Researcher: What is the target, and what does the binder start from?

Modeller: The target is annotated as an excisionase from Pseudomonadota, and the stretch modelled here may be only one domain of it. The binder is a nanobody, and both chains are numbered sequentially from their first residue.

Researcher: Here are the two starting sequences.
Target sequence: MESDLCTTREAAQRLGVSLRTVQLWVESGVLRAWKTAGGHRRIQVTSVDEILKQRRAALGGAQAPADAAPPFTLVVVEDDPDLLKLYRLQVSSWKLPLRLVTAINGFEGLVRIGETQPQLLISDLNMPGMDGFRMIRSLRASADYKDMEIVAVTALGQAEIADRGGLPEDVKVMTKPVPFSELERLVRAKLAA
Starting nanobody: EVQLVESGGGLVRAGGSLRLSCAASLRTPTIIIDTMGWFRQDPGKEREFVAAIRWDSSRTSYPDSVKGRFTISKDNARNAVYLQMNNLKPEDTAVYYCAVAYRILGRGPLGPYWGQGTQVTVSS

Predicted complex (target, then binder):
């Protein structure tokens, strides 16, 4: 029983939050705690662990019931609707067992990525409504998406990409006009793996 | 970690207007909203993007199908987003879902978190 208790400082350290936040969570009932005779709080470690489990589930996706084996999913983010139509036509012509999902900006892209957990993201960089650089950097900052392959397809040159702060090194960059044959080879290789 | 509650749906005649609301409840104070928006879905069809607004800059984005008719806005103090829908057409009939992209402590975006949806029906 006593070994299952920790201080507010210990809970704050384990949860990665301030002491004030721990106290607010105790007062709200999110953390279960007791007061000692000296007025100090002792926090039940299982309630800390429950929050950490909930945080992991929200970040990594809960055990969703498997309806069917998910297909190989490709997400394409491109704000030009005519180019998105071209992507649909070209990917359809490959006759591959994959699911194509399209998005017209980075927010829709992030939502689709979270929803479908794709194996491959193809994204423009220079989008007037949402910056592909910000989207890609945000994805690579997350451990949840480190295994997703990202390809940037852009009209920007290397100097322009560097001026915009560059891209993570594991992000492939291809130059517009969109190199559909190279993309097809990449997708076929990932399907064979 | 985030709960979204939509409201404001209903039945309206073609040419009419509706205003949808979505309030975000953040379970933990470490959650930072990045972008909120709306999607819609007809039965048996894929969800369609409708509108988005950046939380830090108020920049908006719309597909051509609703541009000029729909306006998204926000209230940072209430963690709420609104969708003003004008000149509604029967093809706008759908369940409208609020969505949020958020982050924790500089980590990448998390989600999607979806609301339960609110029905919008546009009669001819």
């Amino acid at each position: 029983m006593e070994s299952d208790l920790c201080t507010t400082r210990e809970a704050a350290q384990r949860l990665g939050v301030s002491l004030r936040t721990v106290q607010l969570w105790v007062e709200s009932g999110v953390l279960r705690a007791w007061k000692t005779a000296g007025g100090h709080r002792r926090i039940q470690v299982t309630s800390v662990d429950e929050i950490l489990k909930q945080r992991r589930a929200a970040l990594g996706g809960a055990q969703a019931p498997a309806d069917a084996a998910p297909p190989f999913t490709l997400v394409v983010v491109e704000d030009d609707p005519d180019l998105l139509k071209l992507y649909r036509l070209q990917v359809s012509s490959w006759k591959l067992p994959l699911r194509l999902v399209t998005a017209i900006n980075g927010f829709e892209g992030l939502v689709r990525i979270g929803e479908t957990q794709p194996q491959l993201l193809i994204s423009d960089l220079n989008m007037p409504g949402m910056d592909g650089f910000r989207m890609i950097r945000s994805l690579r900052a997350s451990a949840d998406y480190k295994d997703m392959e990202i390809v940037a397809v852009t009209a920007l040159g290397q100097a322009e990409i560097a001026d915009r702060g560059g891209l993570p090194e594991d992000v492939k960059v291809m130059t517009k006009p969109v190199p559909f044959s190279e993309l097809e080879r990449l997708v076929r290789a990932k399907l064979a793996a | 970690e985030v709960q979204l509650v939509e409201s404001g749906g209903g039945l309206v005649r073609a040419g009419g207007s509706l205003r949808l609301s979505c309030a975000a409840s953040l379970r933990t104070p470490t959650i930072i909203i990045d972008t909120m928006g709306w999607f819609r879905q007809d039965p048996g069809k894929e969800r369609e993007f409708v509108a988005a607004i950046r939380w830090d800059s108020s920049r908006t984005s719309y597909p051509d199908s609703v541009k000029g008719r729909f306006t998204i806005s926000k209230d940072n103090a209430r963690n709420a987003v609104y969708l003003q829908m004008n000149n509604l057409k029967p093809e706008d009939t759908a369940v409208y879902y609020c969505a949020v992209a958020y982050r924790i402590l500089g980590r990448g975006p998390l989600g999607p978190y979806w609301g339960q949806g609110t029905q919008v029906t546009v009669s001819s």
Where does the nanobody sit, and how is each change judged?

Modeller: Nothing here is measured in a laboratory: the structures are predicted, and each mutation's effect is read from how a structure prediction model scores the interface. The modelled site is a mostly helical face of the target. Its greasy part is F107, L110 and V111, with L139 close by. Around that lie a positively charged patch, R134 and R137, and a loop through P128, G129 and M130. On the nanobody, T35, A52 and A101 rest on F107, while F39, F49 and W114 in the framework cover the neighbouring helix. D34 and D56 form salt bridges with R134, but R54 brings a like charge close to that same arginine.

Researcher: Take T35M/L110D first. T35 is in CDR1 and L110 in CDR3. What happens to this candidate?

Modeller: It underperforms the parent in silico, so the parent stays. In the parent, T35 lies against the target's F107 and the binder's L110 against the target's L59. The candidate's pose is too uncertain to say what M35 or D110 touches. A longer side chain at 35 and a charge in place of a greasy residue at 110 are both plausible costs, but the pair can't be separated.

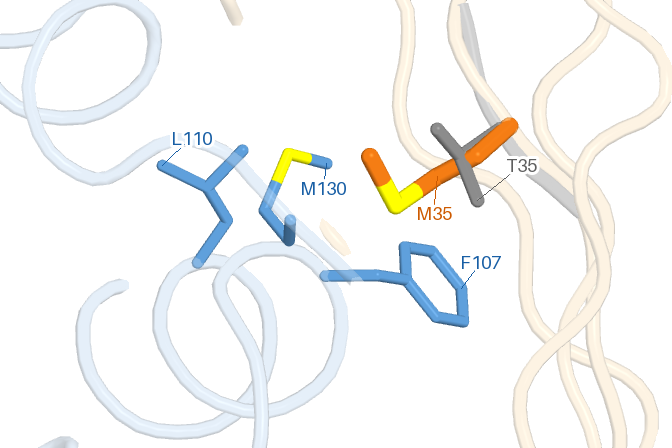
Close-up of T35M laid onto the earlier design's pose, with the old side chain in gray, the new one in orange and target residues F107, L110 and M130 in blue. Each close-up shows one of several predicted models, with close polar atoms joined by dashes; the discussion ignores those that don't recur across predictions.

Researcher: Next is R59S/G108S, with R59 in CDR2 and G108 in CDR3. How does it compare?

Modeller: The modelled interface improves, and this candidate becomes the parent. R59 has no lasting contact with the target, whereas S59 hydrogen-bonds to the backbone of the target's G129. At 108 there is little to see, since both glycine and serine only graze the helix near A141. The pose also shifts: A99 and P112 now rest on F107, and P112 reaches L110, while P109 gives up L110 and L139. A small polar side chain probably suits the loop at G129, but the two mutations arrive together and the gain can't be assigned to either.

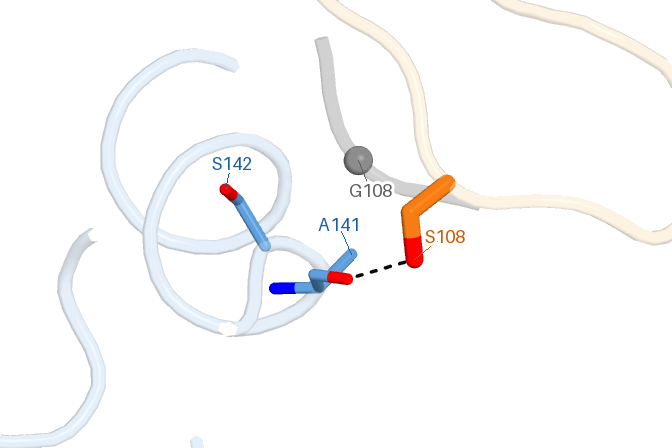
Close-up of G108S, with the old binder laid onto the new pose and target residues A141 and S142 drawn.

Researcher: On that parent, D34R reverses the charge of a CDR1 residue. Is it expected to help or hurt?

Modeller: It is expected to hurt, and the parent is kept. D34 makes a salt bridge with the target's R134. The model settles on no reliable pose for R34, so its new contacts are unknown. The likely reason is charge: an arginine here would face another arginine instead of pairing with it.

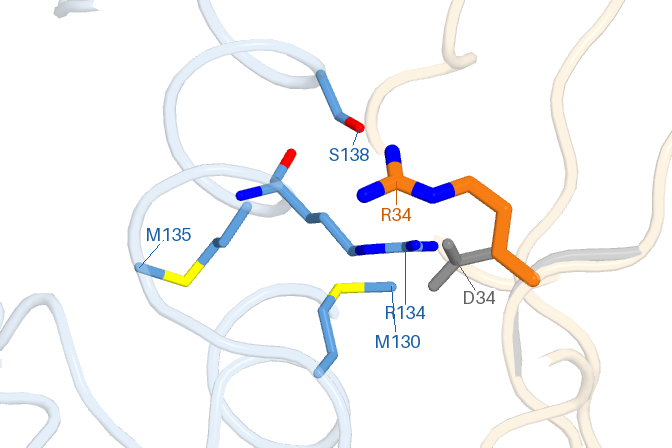
Close-up of D34R laid onto the earlier design's pose, with target residues M130, R134, M135 and S138 drawn.

Researcher: And D34S/L110F, which makes 34 neutral and puts an aromatic ring at 110 in CDR3?

Modeller: The modelled interface deteriorates, so this one isn't carried forward. The parent has the D34 salt bridge to R134, and its L110 now lies against the target's L139. Neither replacement has a trustworthy pose. Serine can't supply the negative charge that pairs with R134, which may account for part of the loss, but the share due to L110F is unknown.

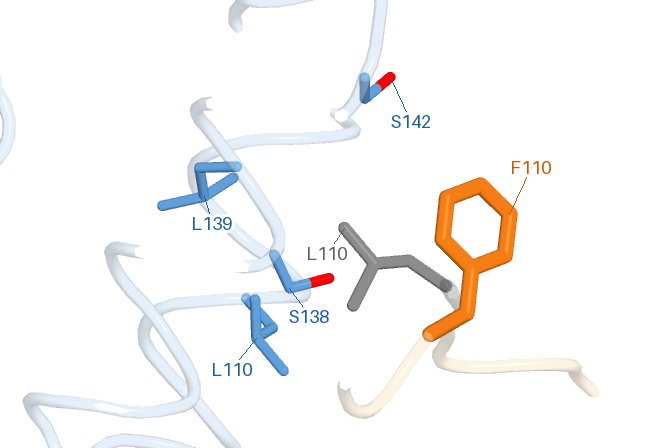
Close-up of L110F, with target residues L110, S138, L139 and S142 drawn.

Researcher: What about S61D, at the edge of CDR2?

Modeller: It is predicted to be about level with the parent, which stays in place. S61 hydrogen-bonds to the target's N105. D61 keeps that bond and also lies against N105, but the pose moves and P112 loses its contact with F107. Both side chains are small and can hydrogen-bond, which fits a neutral result.

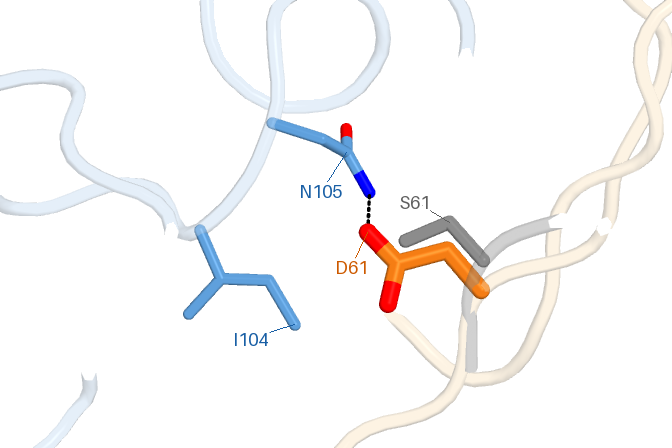
Close-up of S61D, with target residues I104 and N105 drawn.

Researcher: Then D56W/A101I, a large aromatic residue in CDR2 and a bulkier aliphatic one in CDR3.

Modeller: This candidate underperforms in silico, and the parent remains. D56 comes only lightly near R134 in the current parent, and W56 finds no lasting contact at all. I101 does gain surface, touching F107, L110 and M130 where A101 touches only F107. Yet P112 loses both F107 and L110. The extra bulk at 101 may be displacing P112, though the loss can't be pinned on one mutation.

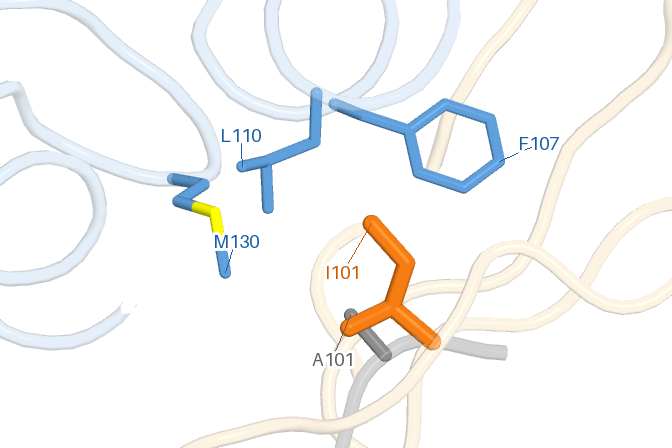
Close-up of A101I, with target residues F107, L110 and M130 drawn.

Researcher: G37T adds a small branched side chain to a CDR1 glycine. What does the model say?

Modeller: It is expected to hurt badly, so the parent is unchanged. G37 sits close to the target's F107 with only slight contact. T37 has no dependable pose, so its contacts can't be described. A reasonable inference is that there's no room beside F107 for a side chain at this position.

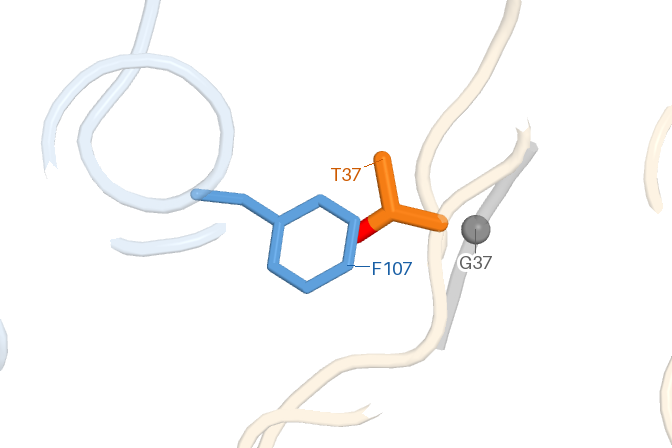
Close-up of G37T laid onto the earlier design's pose, with target residue F107 drawn.

Researcher: Does an aromatic residue fare differently there? The candidate is G37F/L110A, which also trims the CDR3 leucine.

Modeller: No, the modelled interface again deteriorates sharply, and the parent stays. G37 only brushes F107 and L110 rests on L139, while the candidate's own contacts are too uncertain to read. Phenylalanine is far larger than glycine, so crowding is again plausible. Cutting L110 back to alanine also removes greasy surface, and this pair doesn't show how much each change costs.

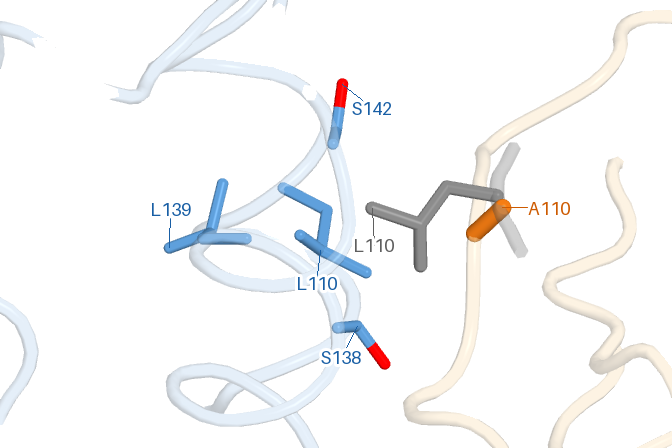
Close-up of L110A laid onto the earlier design's pose, with target residues L110, S138, L139 and S142 drawn.

Researcher: Now A52L/S108P, in CDR2 and CDR3.

Modeller: It falls far below the parent in silico and is dropped. A52 lies directly on the target's F107, and S108 just grazes A141. Neither L52 nor P108 is placed with any confidence. Leucine may be too big for the space alanine fills against F107, but proline at 108 could equally be responsible.

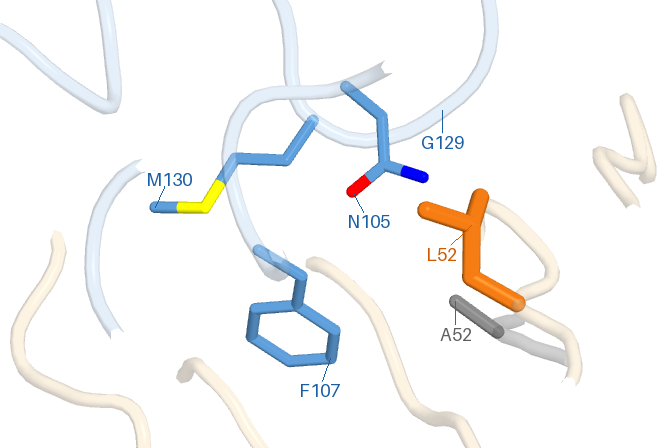
Close-up of A52L, with target residues N105, F107, G129 and M130 drawn.

Researcher: Back to 37, with G37K on its own. Does a long, charged side chain change the picture?

Modeller: It doesn't: a large predicted loss, and the parent holds. The glycine's slight contact with F107 is the only one to compare, because K37 has no reliable pose. Lysine adds both bulk and a positive charge beside a greasy ring, and bulk is what it shares with the other residues tried here.

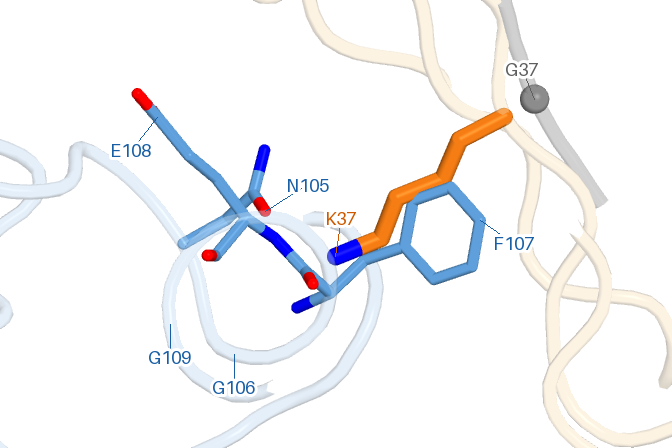
Close-up of G37K laid onto the earlier design's pose, with target residues N105, G106, F107, E108 and G109 drawn.

Researcher: D34E/S59Y keeps the acid in CDR1 but lengthens it, and puts tyrosine in CDR2. Where does that land?

Modeller: Roughly even with the parent, which is retained. The D34 salt bridge weakens to a light touch between E34 and R134. Meanwhile Y59 trades serine's hydrogen bond to the G129 backbone for one to the backbone of P128, and covers both loop residues. The gain at the loop may offset the weaker charge pairing, though the pose also shifts and the two effects aren't isolated.

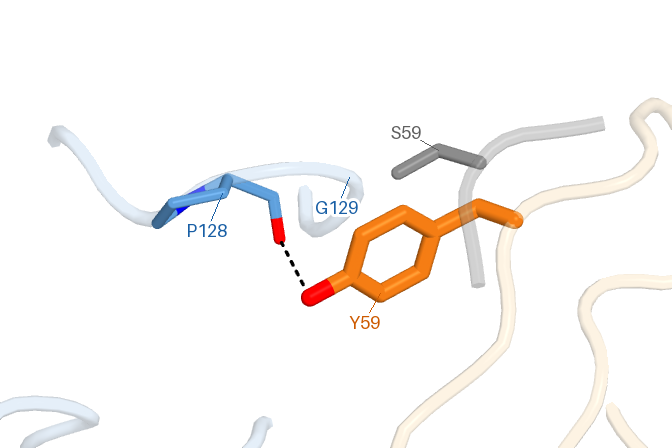
Close-up of S59Y, with target residues P128 and G129 drawn.

Researcher: A52G/A101R touches two alanines that both face F107. One loses its side chain, the other becomes a long cation.

Modeller: The modelled interface is much worse, so the parent stays. Both alanines rest on F107 in the parent, and neither G52 nor R101 has a pose worth interpreting. Glycine gives up a small greasy contact, and arginine brings bulk and a positive charge to a site that already holds R134. Either could matter, and the pair doesn't say which.

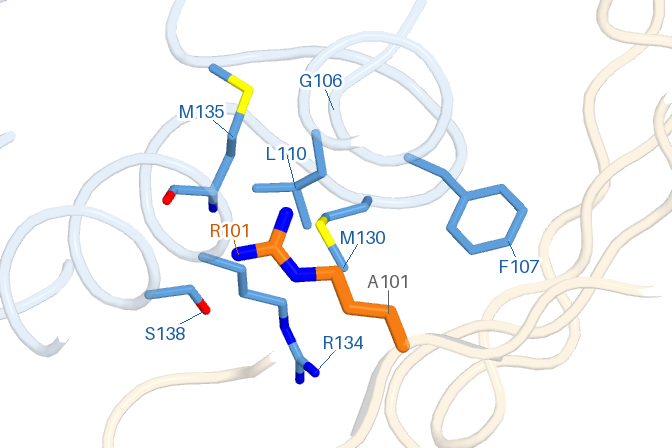
Close-up of A101R laid onto the earlier design's pose, with target residues G106, F107, L110, M130, R134, M135 and S138 drawn.

Researcher: What does V100P do, next door in CDR3?

Modeller: Very little: the candidate is predicted to match the parent, and it isn't adopted. V100 and P100 both touch F107 only lightly. Around them, F49 gains F107 and P112 gains E115, while A99 loses F107 and P112 loses F107 and L110. These gains and losses may simply balance.

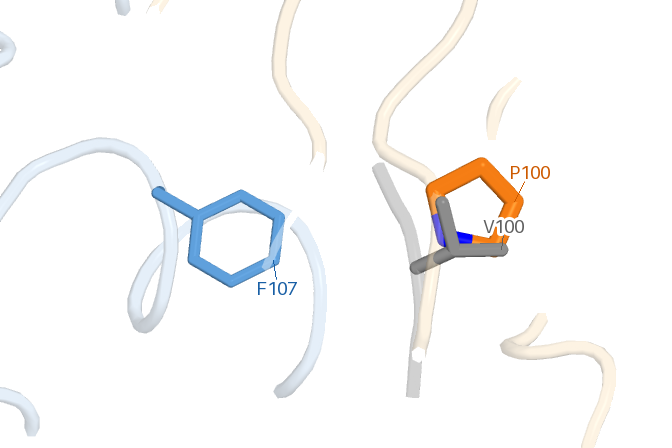
Close-up of V100P, with target residue F107 drawn.

Researcher: R54S replaces a charged CDR2 residue with a small polar one. What is the effect?

Modeller: A large predicted improvement, and R54S becomes part of the parent. R54 isn't idle beforehand: it touches G129, hydrogen-bonds to that residue's backbone and forms a salt bridge with the target's D131. But it also holds its positive charge close to R134. S54 still touches G129 and now hydrogen-bonds to R134, and S61 gains P128. Relief from the clash of like charges probably outweighs the lost salt bridge.

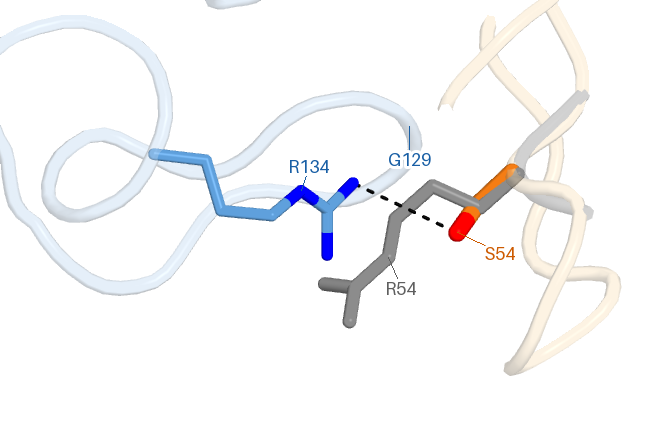
Close-up of R54S, with the old binder laid onto the new pose and target residues G129 and R134 drawn.

Researcher: With S54 in place, S108D puts a negative charge in CDR3 near the target's R137. Does it pay off?

Modeller: No, it is expected to hurt, so S108 stays. Serine only grazes R137, S138 and A141. D108 does lie against R137, but no salt bridge appears in the model. P109 gains M130 and R134, yet S54 loses its hydrogen bond to R134, S59 its bond to the G129 backbone, and S61 its packing against N105. The local gain seems to come at the expense of the CDR2 contacts.

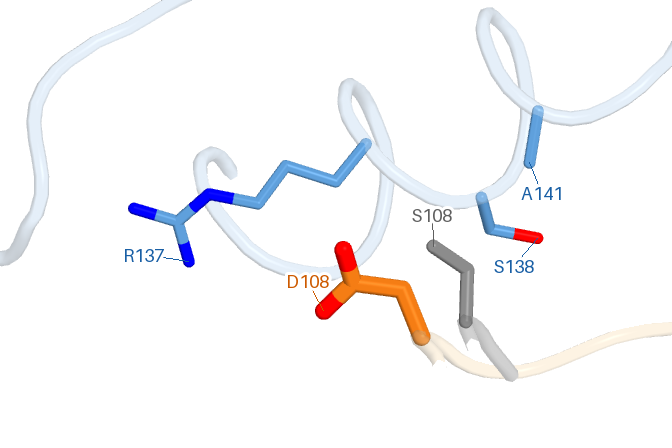
Close-up of S108D, with target residues R137, S138 and A141 drawn.

Researcher: And I32S, in CDR1?

Modeller: This candidate outperforms the parent in silico and replaces it. Neither I32 nor S32 has a lasting contact with the target. Elsewhere P109 gains M130, which should be favorable, while R103 moves its like charge close to R134, which should not. The contacts don't really explain the improvement.

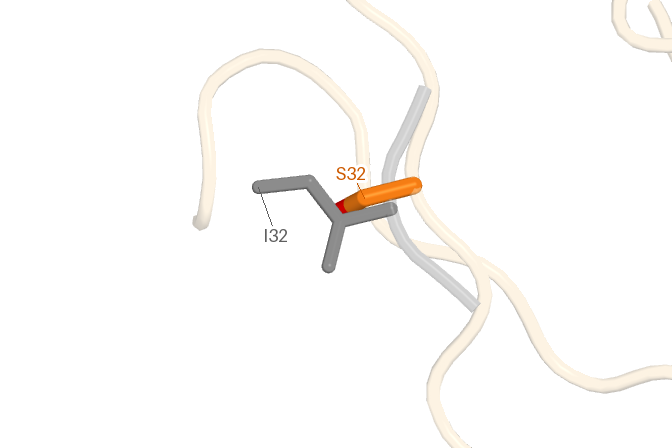
Close-up of I32S, where no target residue is close enough to be drawn.

Researcher: So which design is the overall best?

Modeller: The parent as it now stands, carrying R59S, G108S, R54S and I32S. It is predicted to be far better than the start, with a confidently modelled interface.
Best design: EVQLVESGGGLVRAGGSLRLSCAASLRTPTISIDTMGWFRQDPGKEREFVAAISWDSSSTSYPDSVKGRFTISKDNARNAVYLQMNNLKPEDTAVYYCAVAYRILGRSPLGPYWGQGTQVTVSS

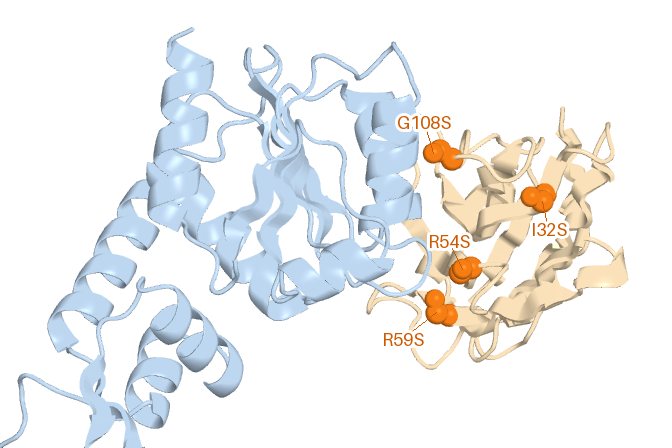
The whole final complex, with the target in pale blue, the binder in pale orange and the side chains that differ from the start shown as orange spheres.

Researcher: What does this target seem to want from a binder?

Modeller: The predictions favor three things. First, an acid at 34 to face R134. Arginine there is worse on its own, serine is worse alongside L110F, and glutamate breaks even alongside S59Y. Second, small polar residues in CDR2 along the 128–130 loop and N105. Serine at 54 is the clearest case, and serine at 59 comes with a gain shared with G108S. Aspartate is tolerated at 61, and tyrosine at 59 may be.

Third, a close, greasy fit around F107. Glycine at 37 looks essential, since threonine and lysine each fail badly alone. Small residues at 35, 52 and 101 also seem preferable, though every change there is tested in a pair. The same doubt applies to L110, where aspartate, phenylalanine and alanine all appear in losing pairs. F39, F49, P112 and W114 supply much of the remaining greasy contact but are never varied, so their importance is only inferred.

Researcher: And what should be avoided?

Modeller: Positive charge facing R134, bulk beside F107, and the assumption that a new contact is always a gain. I101 and D108 both add contacts locally, yet their candidates score worse. Whether any of these designs truly binds remains unknown.